Side-chain replacements in an antibody against a YdhR family protein

The target was a bacterial protein of the YdhR family, with this sequence: MAQKLVQINFHYAIPKQQLQAGTDEALALIQQAPGLIWKIWIYNDQDKIAGGIYLFENEDTARAYANGPVVASLKNSPVFSDFNVRLFDIMREQSQATHAYLGGSFPH

Its site combined a helix bearing acidic and small hydrophobic side chains, a second helical stretch and two adjoining loops. The binder was an antibody Fv, which began as: VH: EVKLQESGGGLVQPGGSMKLSCVASGFTFSNHYMSWVRQSPEKGLEWVAEIQTKLQNYATHYAESVKGKFIISRDDSKSRLYLQMNSLRAEDTGIYYCVLRDYFTYNMDYWGQGTSVTVSS VL: DIQLTQSPAFMAASPGEKVTITCSVSSSDIMILLHWYQQKSETSPKPWIYGTSNLASGVPVRFSGSGSGTSYSLTISSMEAEDAATYYCQQSLEPPYTFGGGTKLEIK

Computed backbone of the complex, before any changes:
Amino acid sequence: MAQKLVQINFHYAIPKQQLQAGTDEALALIQQAPGLIWKIWIYNDQDKIAGGIYLFENEDTARAYANGPVVASLKNSPVFSDFNVRLFDIMREQSQATHAYLGGSFPH
Amino acid sequence: EVKLQESGGGLVQPGGSMKLSCVASGFTFSNHYMSWVRQSPEKGLEWVAEIQTKLQNYATHYAESVKGKFIISRDDSKSRLYLQMNSLRAEDTGIYYCVLRDYFTYNMDYWGQGTSVTVSS
Amino acid sequence: DIQLTQSPAFMAASPGEKVTITCSVSSSDIMILLHWYQQKSETSPKPWIYGTSNLASGVPVRFSGSGSGTSYSLTISSMEAEDAATYYCQQSLEPPYTFGGGTKLEIK
């Protein structure tokens, strides 16, 4: 099954230290996300944008996460806005040639 | 279900010391910032201190009124929060609450029942 | 430190009356992380309104919150006996996370 990448960005209206508190709390939930291979946690405190880049085993698990309760809860938060949730296919040969880690085994 | 239970309060003389404890359950304690809030008739509700997670190197913040006197700490293996209170004065009298704020969704806080501290000669 | 001034310190209202409690900031800074707590005798404070206008779980819809800049309010559209309590505002933008002095609301 083809791996799928999810990119999520959102604006945060809180100090960085509180954003960090929320990411610490979310760690166990994200570690248990079905089909998640890895997440790169990202933020830009100057522009107040946070989010993640997620590699999922397949499109089904990627879409289940993107439409799941964790993302829904963040969208309902009073301190987050301007959500952008996008799913991407991976250019696998270029990614591997530039040393991207795509997990233990690559789907065909 | 989140539960917070404070203990260790009581009567203490001015200049004395006391250590409060809070036992936490129903959530992954080690992933959450924890704080103490106190309440007295004279001053109402007063935020006291916060301790962050291991990922944040257990960073702490204190209200100016307690800085240098109180030490917040935690034991993640026991899911316990502590407040070491030194050089106690009458103005430190009050009910001390263990507080968990939700920083993930900002939907709610959780408060313990409180433990009473009386500083009196 | 950010100072929060609540007004009035005490008030009484008849069943059905509209109640408004205010919380003012001591500086010209705009506060975006303002919360309200309800406290009844012999109990710990309960979260009531978070992020200025969002009702905590289980809070009746007759409660609302509003405000911006240096002025915020909690409103009860129609007072009920169970609403008698002390209400506190709190800012959580920067430490120390200060509280207002409280407003004691009684039923007539």

Numbering is sequential along each chain, rather than following an antibody scheme. All structures and binding effects came from computational prediction, not measurement. Each variant was compared with the parent sequence, the best design up to that point, and its replacements were kept only if it improved on that parent.

Following heavy-chain Y33R/Y103K, the complex showed greatly impaired predicted binding. Tyr33 had hydrogen-bonded to the backbone of target Gln17, and both tyrosine rings had rested on target Ala21. The variant could not be placed reliably, perhaps because flexible, charged side chains substituted poorly for one or both rings.

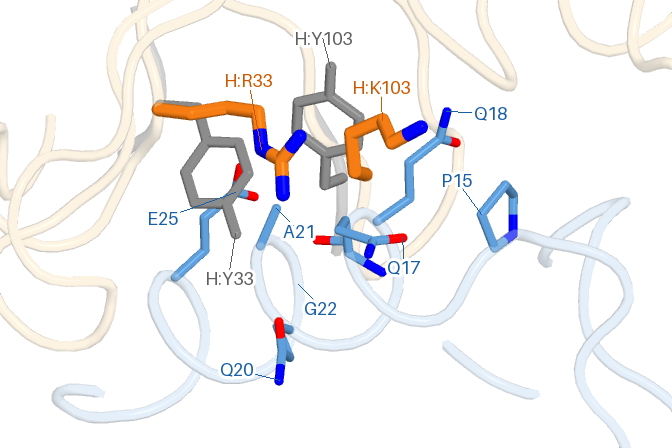
Heavy-chain Y33R/Y103K laid onto the parent pose near target Gln17, Gln18, Ala21 and Glu25, with old side chains gray, new ones orange and target residues blue. Each close-up shows one of several predicted models, with close polar atoms joined by dashes; the text follows the consensus of the predictions, so the two can differ.

The heavy-chain Y103F variant was predicted to associate with the target about as readily as the parent sequence. Tyr103 had lain against target Gln18 and Ala21, with a backbone hydrogen bond to Glu25, whereas phenylalanine lay against Glu25, Ala26 and Leu29. The hydroxyl therefore seemed dispensable.

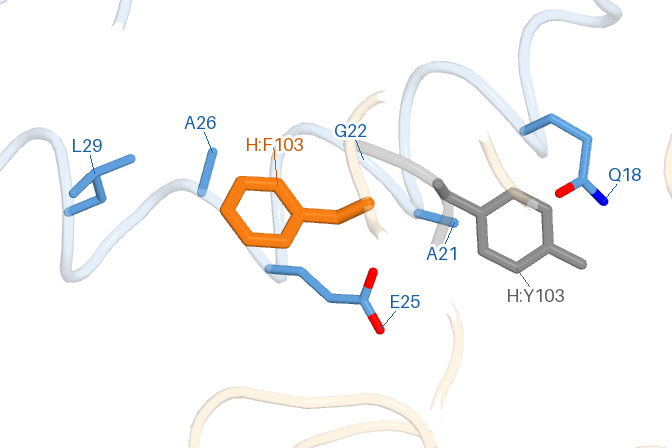
Heavy-chain Y103F with target Gln18, Ala21, Glu25, Ala26 and Leu29.

With heavy-chain D102H, the binder's modelled hold on the target was tighter. Asp102, in CDR-H3, had put a negative charge close to target Glu25. Histidine only grazed target Ser73, so the gain probably came from relieving repulsion. This variant became the parent sequence.

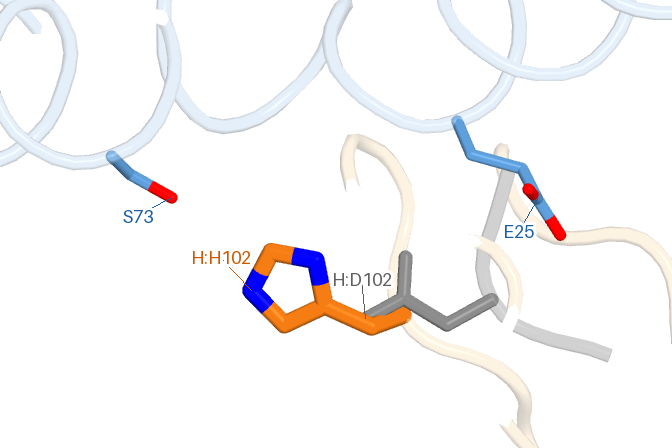
Heavy-chain D102H with target Glu25 and Ser73.

Following heavy-chain Y33F/F104L and light-chain Y97W, predicted binding was severely impaired, and no dependable pose emerged. In the new parent, heavy-chain Tyr33 hydrogen-bonded to target Asp24 and light-chain Tyr97 to target Gln18, while heavy-chain Phe104 nestled among target Ala26, Ser73, Leu74 and Phe80. Losing either hydroxyl or shrinking that hydrophobic side chain could have been responsible.

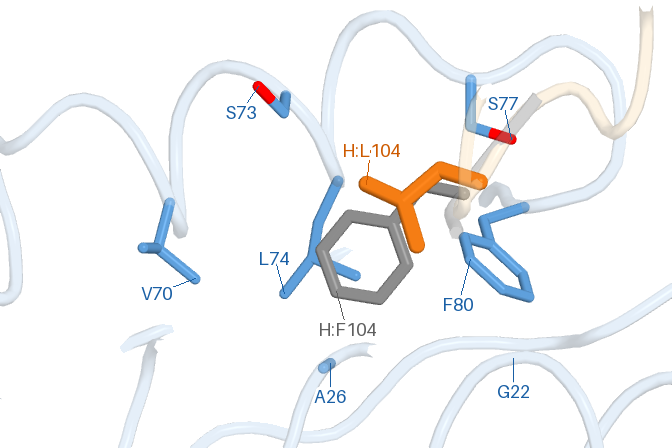
Heavy-chain F104L among target Ala26, Ser73, Leu74 and Phe80.

The variant with heavy-chain Y103D and light-chain L33G/L93F was predicted to associate far less readily than its parent, and its position was uncertain. Heavy-chain Tyr103 had touched target Glu25 and Leu29, while light-chain Leu33 and Leu93 had covered target Val79 and Pro15, respectively. Aspartate may have restored repulsion with Glu25, and glycine left no side chain to meet Val79, but these effects could not be separated.

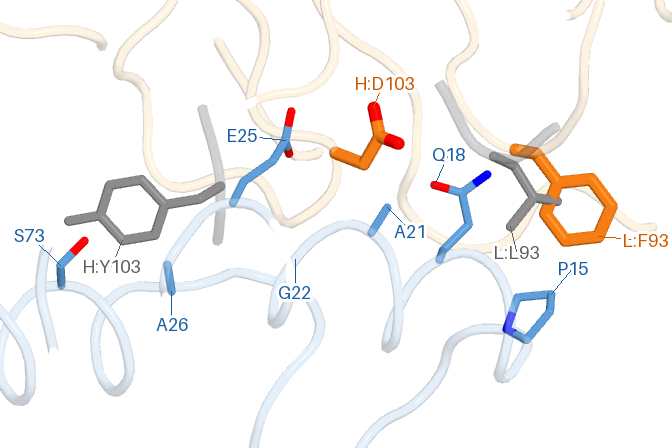
Heavy-chain Y103D and light-chain L93F laid onto the parent pose near target Pro15, Gln18 and Glu25.

Heavy-chain N31S/D109G with light-chain L93D loosened the modelled hold. Heavy-chain Asn31 had touched target Ala28 and made a backbone hydrogen bond with Glu25, but serine merely brushed that helix. Light-chain Asp93 kept a backbone bond to target Gln18 yet lost leucine's contact with Pro15, a nonpolar ring ill suited to a carboxylate. Heavy-chain position 109 had no lasting contact in either form.

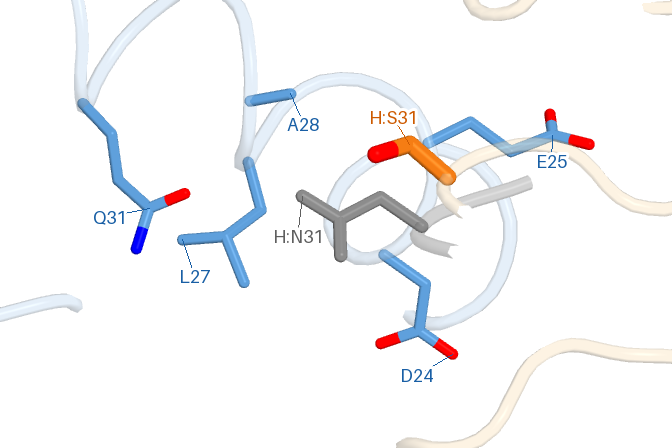
Heavy-chain N31S beside target Asp24, Glu25 and Ala28.

After heavy-chain T28I and light-chain Y97N, the complex showed impaired predicted binding. Isoleucine kept threonine's contact with target Ala28 and also reached Gln32. The short light-chain Asn97, however, lost tyrosine's hydrogen bond to target Gln18, and heavy-chain Tyr106 left target Val79. These losses plausibly outweighed the new packing here and elsewhere.

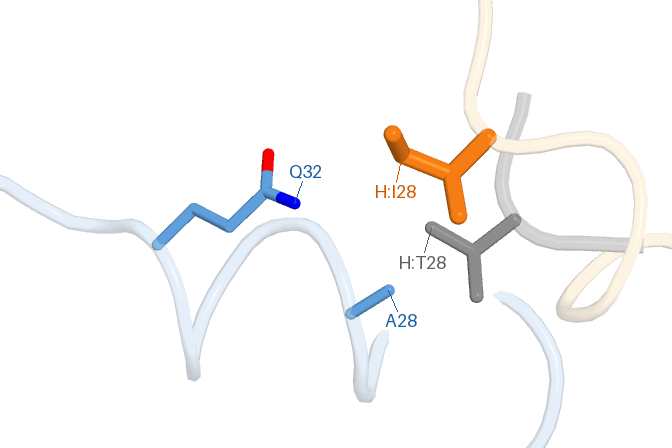
Heavy-chain T28I with target Ala28 and Gln32.

The variant carrying heavy-chain Y33I/R101S and light-chain Y50F was expected to associate much less readily, and it had no trustworthy pose. Heavy-chain Arg101 had formed a salt bridge with target Glu25 and a hydrogen bond with Gln18, both probably beyond serine's reach. Isoleucine could not reproduce Tyr33's side-chain bond to target Asp24. The light-chain change was milder, retaining a ring where Tyr50 had met target Pro78.

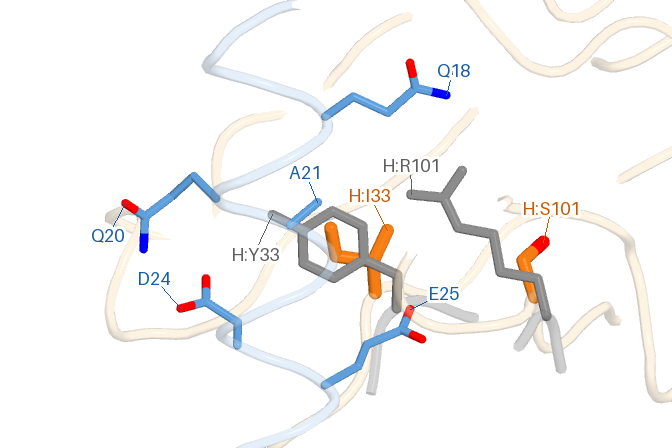
Heavy-chain Y33I/R101S near target Gln18, Ala21, Asp24 and Glu25.

With heavy-chain T105E, the computed hold was neither appreciably tighter nor looser. Threonine and glutamate both leaned on target Pro78. An acid thus seemed tolerable beside this loop, unlike at heavy-chain position 102, though the replacement was not kept in this round.

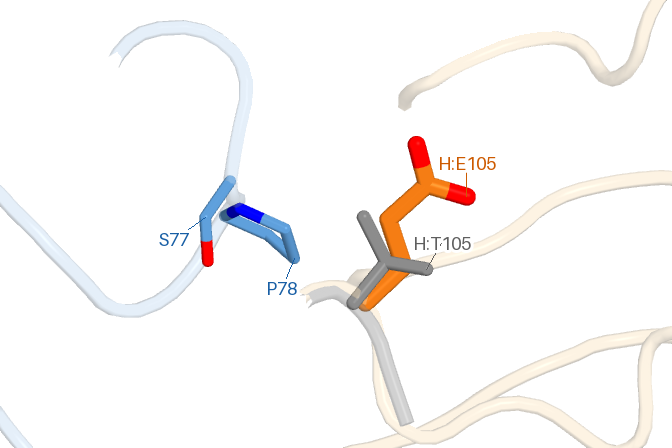
Heavy-chain T105E beside target Ser77 and Pro78.

Following heavy-chain R101S/F104L and light-chain Y97R, predicted binding was impaired, and the antibody adopted a different pose. Neither heavy-chain Ser101 nor light-chain Arg97 held a steady contact, so both positions' bonds to target Gln18 vanished, along with the Glu25 salt bridge. Heavy-chain Leu104 still met target Ala26, Ser73 and Leu74 but missed Phe80. R101S and F104L had each left no clear pose in variants that also replaced heavy-chain Tyr33, hinting that this tyrosine mattered.

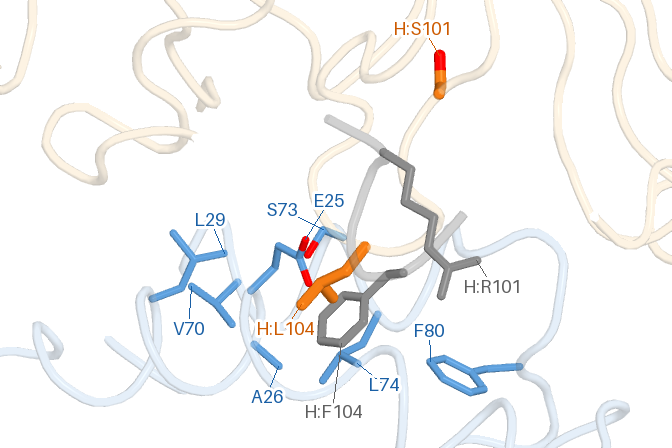
Heavy-chain R101S/F104L with target Glu25, Ala26, Leu74 and Phe80.

The heavy-chain Q56R/Y103R variant was predicted to associate far more readily, and it became the parent sequence. Gln56 had offered a hydrogen bond to target Asp24, whereas Arg56 formed a salt bridge with it and hydrogen-bonded to Gln20. Arg103 retained tyrosine's packing against target Glu25 and Leu29, added Ala26, and bonded to the Glu25 backbone. Arginine's long stem and positive tip probably suited this partly nonpolar, acidic helix, though neither replacement was tested alone.

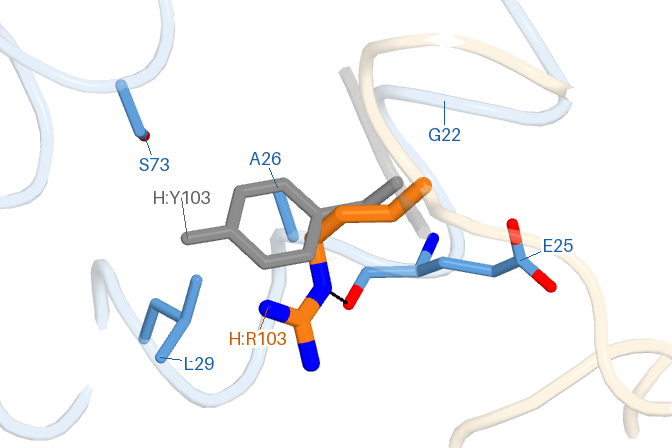
Heavy-chain Y103R along target Gly22, Glu25, Ala26 and Leu29.

Heavy-chain N31S with light-chain L93E made the modelled hold much looser. Heavy-chain position 31 only skimmed the helix before and after. Light-chain Leu93 had covered target Ile14 and Pro15, and glutamate traded both for a backbone bond to Gln18. Heavy-chain Arg101 and Arg103 each lost a hydrogen bond too. The contacts pointed more toward the light-chain replacement, without isolating it.

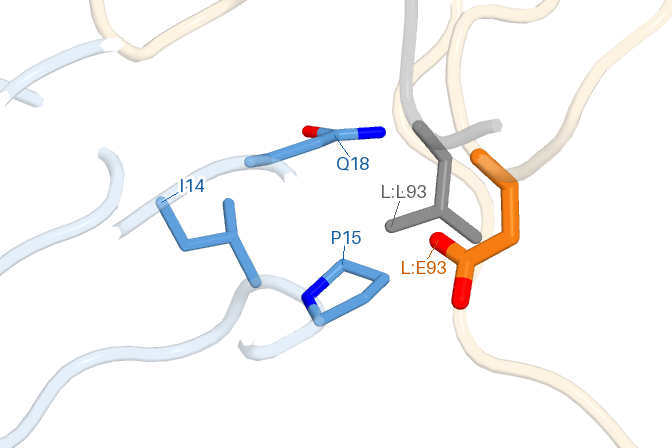
Light-chain L93E with target Ile14, Pro15 and Gln18.

Following light-chain L33S/S92G/Y97F, the complex showed sharply impaired predicted binding and could not be modelled with confidence. Ser92 had scarcely reached target Gln18, but Tyr97 had hydrogen-bonded to it and Leu33 had rested on target Val79. Losing the tyrosine hydroxyl and the leucine's hydrophobic bulk offered the likeliest explanation.

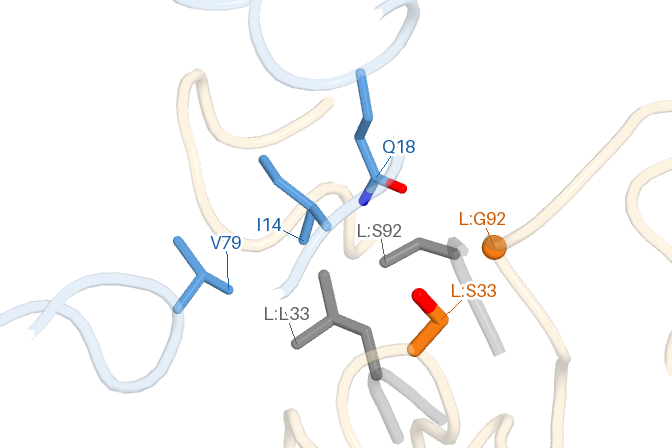
Light-chain L33S/S92G near target Ile14, Gln18 and Val79.

The variant with heavy-chain H102S and light-chain L33F was predicted to associate far less readily, with no settled pose. Heavy-chain His102 had made no persistent target contact in the parent. Suspicion therefore fell on light-chain position 33, where a rigid ring may have fitted poorly in leucine's place against target Val79.

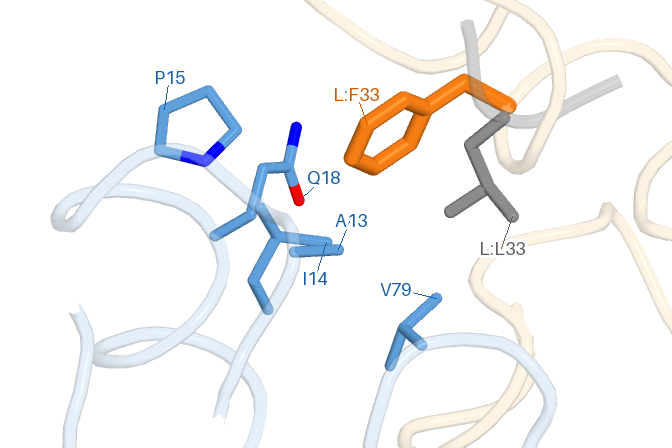
Light-chain L33F near target Ile14, Pro15 and Val79.

With heavy-chain H102S/T105E and light-chain N54R, the computed hold was tighter, and all three were carried forward. Light-chain Asn54 had hardly reached target Pro78, but the longer arginine lay against it and hydrogen-bonded to the backbone of Asn76. Heavy-chain Ser102 just brushed target Glu25, and Glu105 kept threonine's contact with Pro78 while losing Ser77. Since T105E had been neutral earlier, the arginine was a plausible but unproven source of the gain.

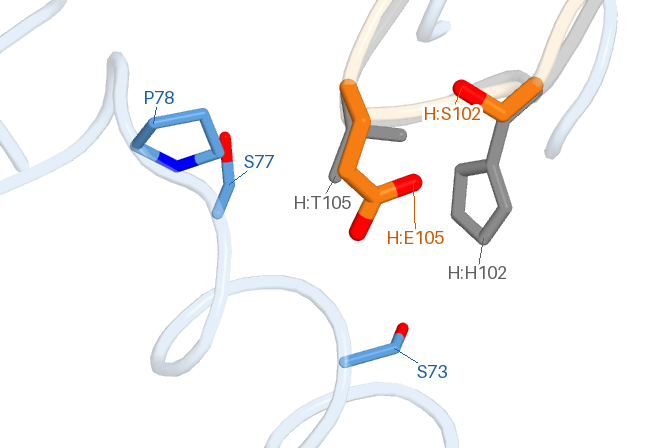
Heavy-chain H102S/T105E with target Ser73, Ser77 and Pro78.

After light-chain L33F/L93E, predicted binding was greatly impaired and the pose shifted. Phe33 met target Ile14 and Pro15 instead of Val79, although Glu93, like leucine, touched Pro15. Across the interface, heavy-chain Tyr33 lost target Glu25 and Arg56 lost its bond to Gln20. Imperfect light-chain packing may thus have displaced the heavy-chain contacts.

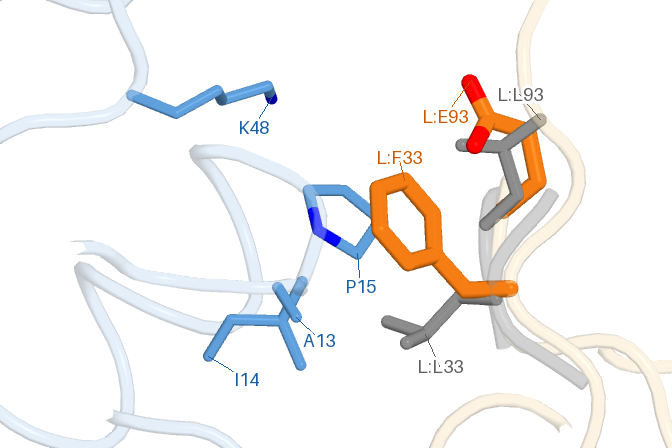
Light-chain L33F/L93E near target Ala13, Ile14 and Pro15, with the parent laid onto the new pose.

The best design overall differed from the start by heavy-chain Q56R/D102S/Y103R/T105E and light-chain N54R. It had a confidently modelled interface and was predicted to bind far better than the starting antibody. Its sequence was: VH: EVKLQESGGGLVQPGGSMKLSCVASGFTFSNHYMSWVRQSPEKGLEWVAEIQTKLRNYATHYAESVKGKFIISRDDSKSRLYLQMNSLRAEDTGIYYCVLRSRFEYNMDYWGQGTSVTVSS VL: DIQLTQSPAFMAASPGEKVTITCSVSSSDIMILLHWYQQKSETSPKPWIYGTSRLASGVPVRFSGSGSGTSYSLTISSMEAEDAATYYCQQSLEPPYTFGGGTKLEIK

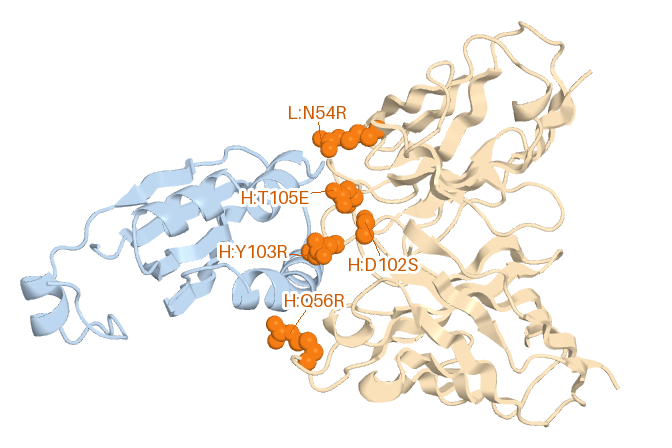
The whole final complex, with the target pale blue, the binder pale orange and side chains that differ from the start as orange spheres.

The predictions favored positive charge facing the target's Asp24 and Glu25 helix, with arginines at heavy-chain positions 56, 101 and 103 and a neutral residue at 102. They also favored keeping the aromatic framework of contacts: heavy-chain Tyr33 bonded to target Asp24, Phe104 against Ala26, Leu74 and Phe80, and Tyr106 against Ile14 and Val79, with light-chain Tyr97 bonded to target Gln18. On the target's loops, they favored light-chain Leu33 against Val79, Leu93 against Pro15 and Arg54 reaching Asn76 and Pro78, while heavy-chain position 105 accepted threonine or glutamate.

The predictions argued against acids at heavy-chain positions 102 and 103 or light-chain position 93, against shrinking or enlarging light-chain Leu33, and against removing the tyrosine hydroxyls that met target Asp24 and Gln18. Apart from the result at heavy-chain position 102, these warnings came from combined replacements and remained inferences about the individual residues.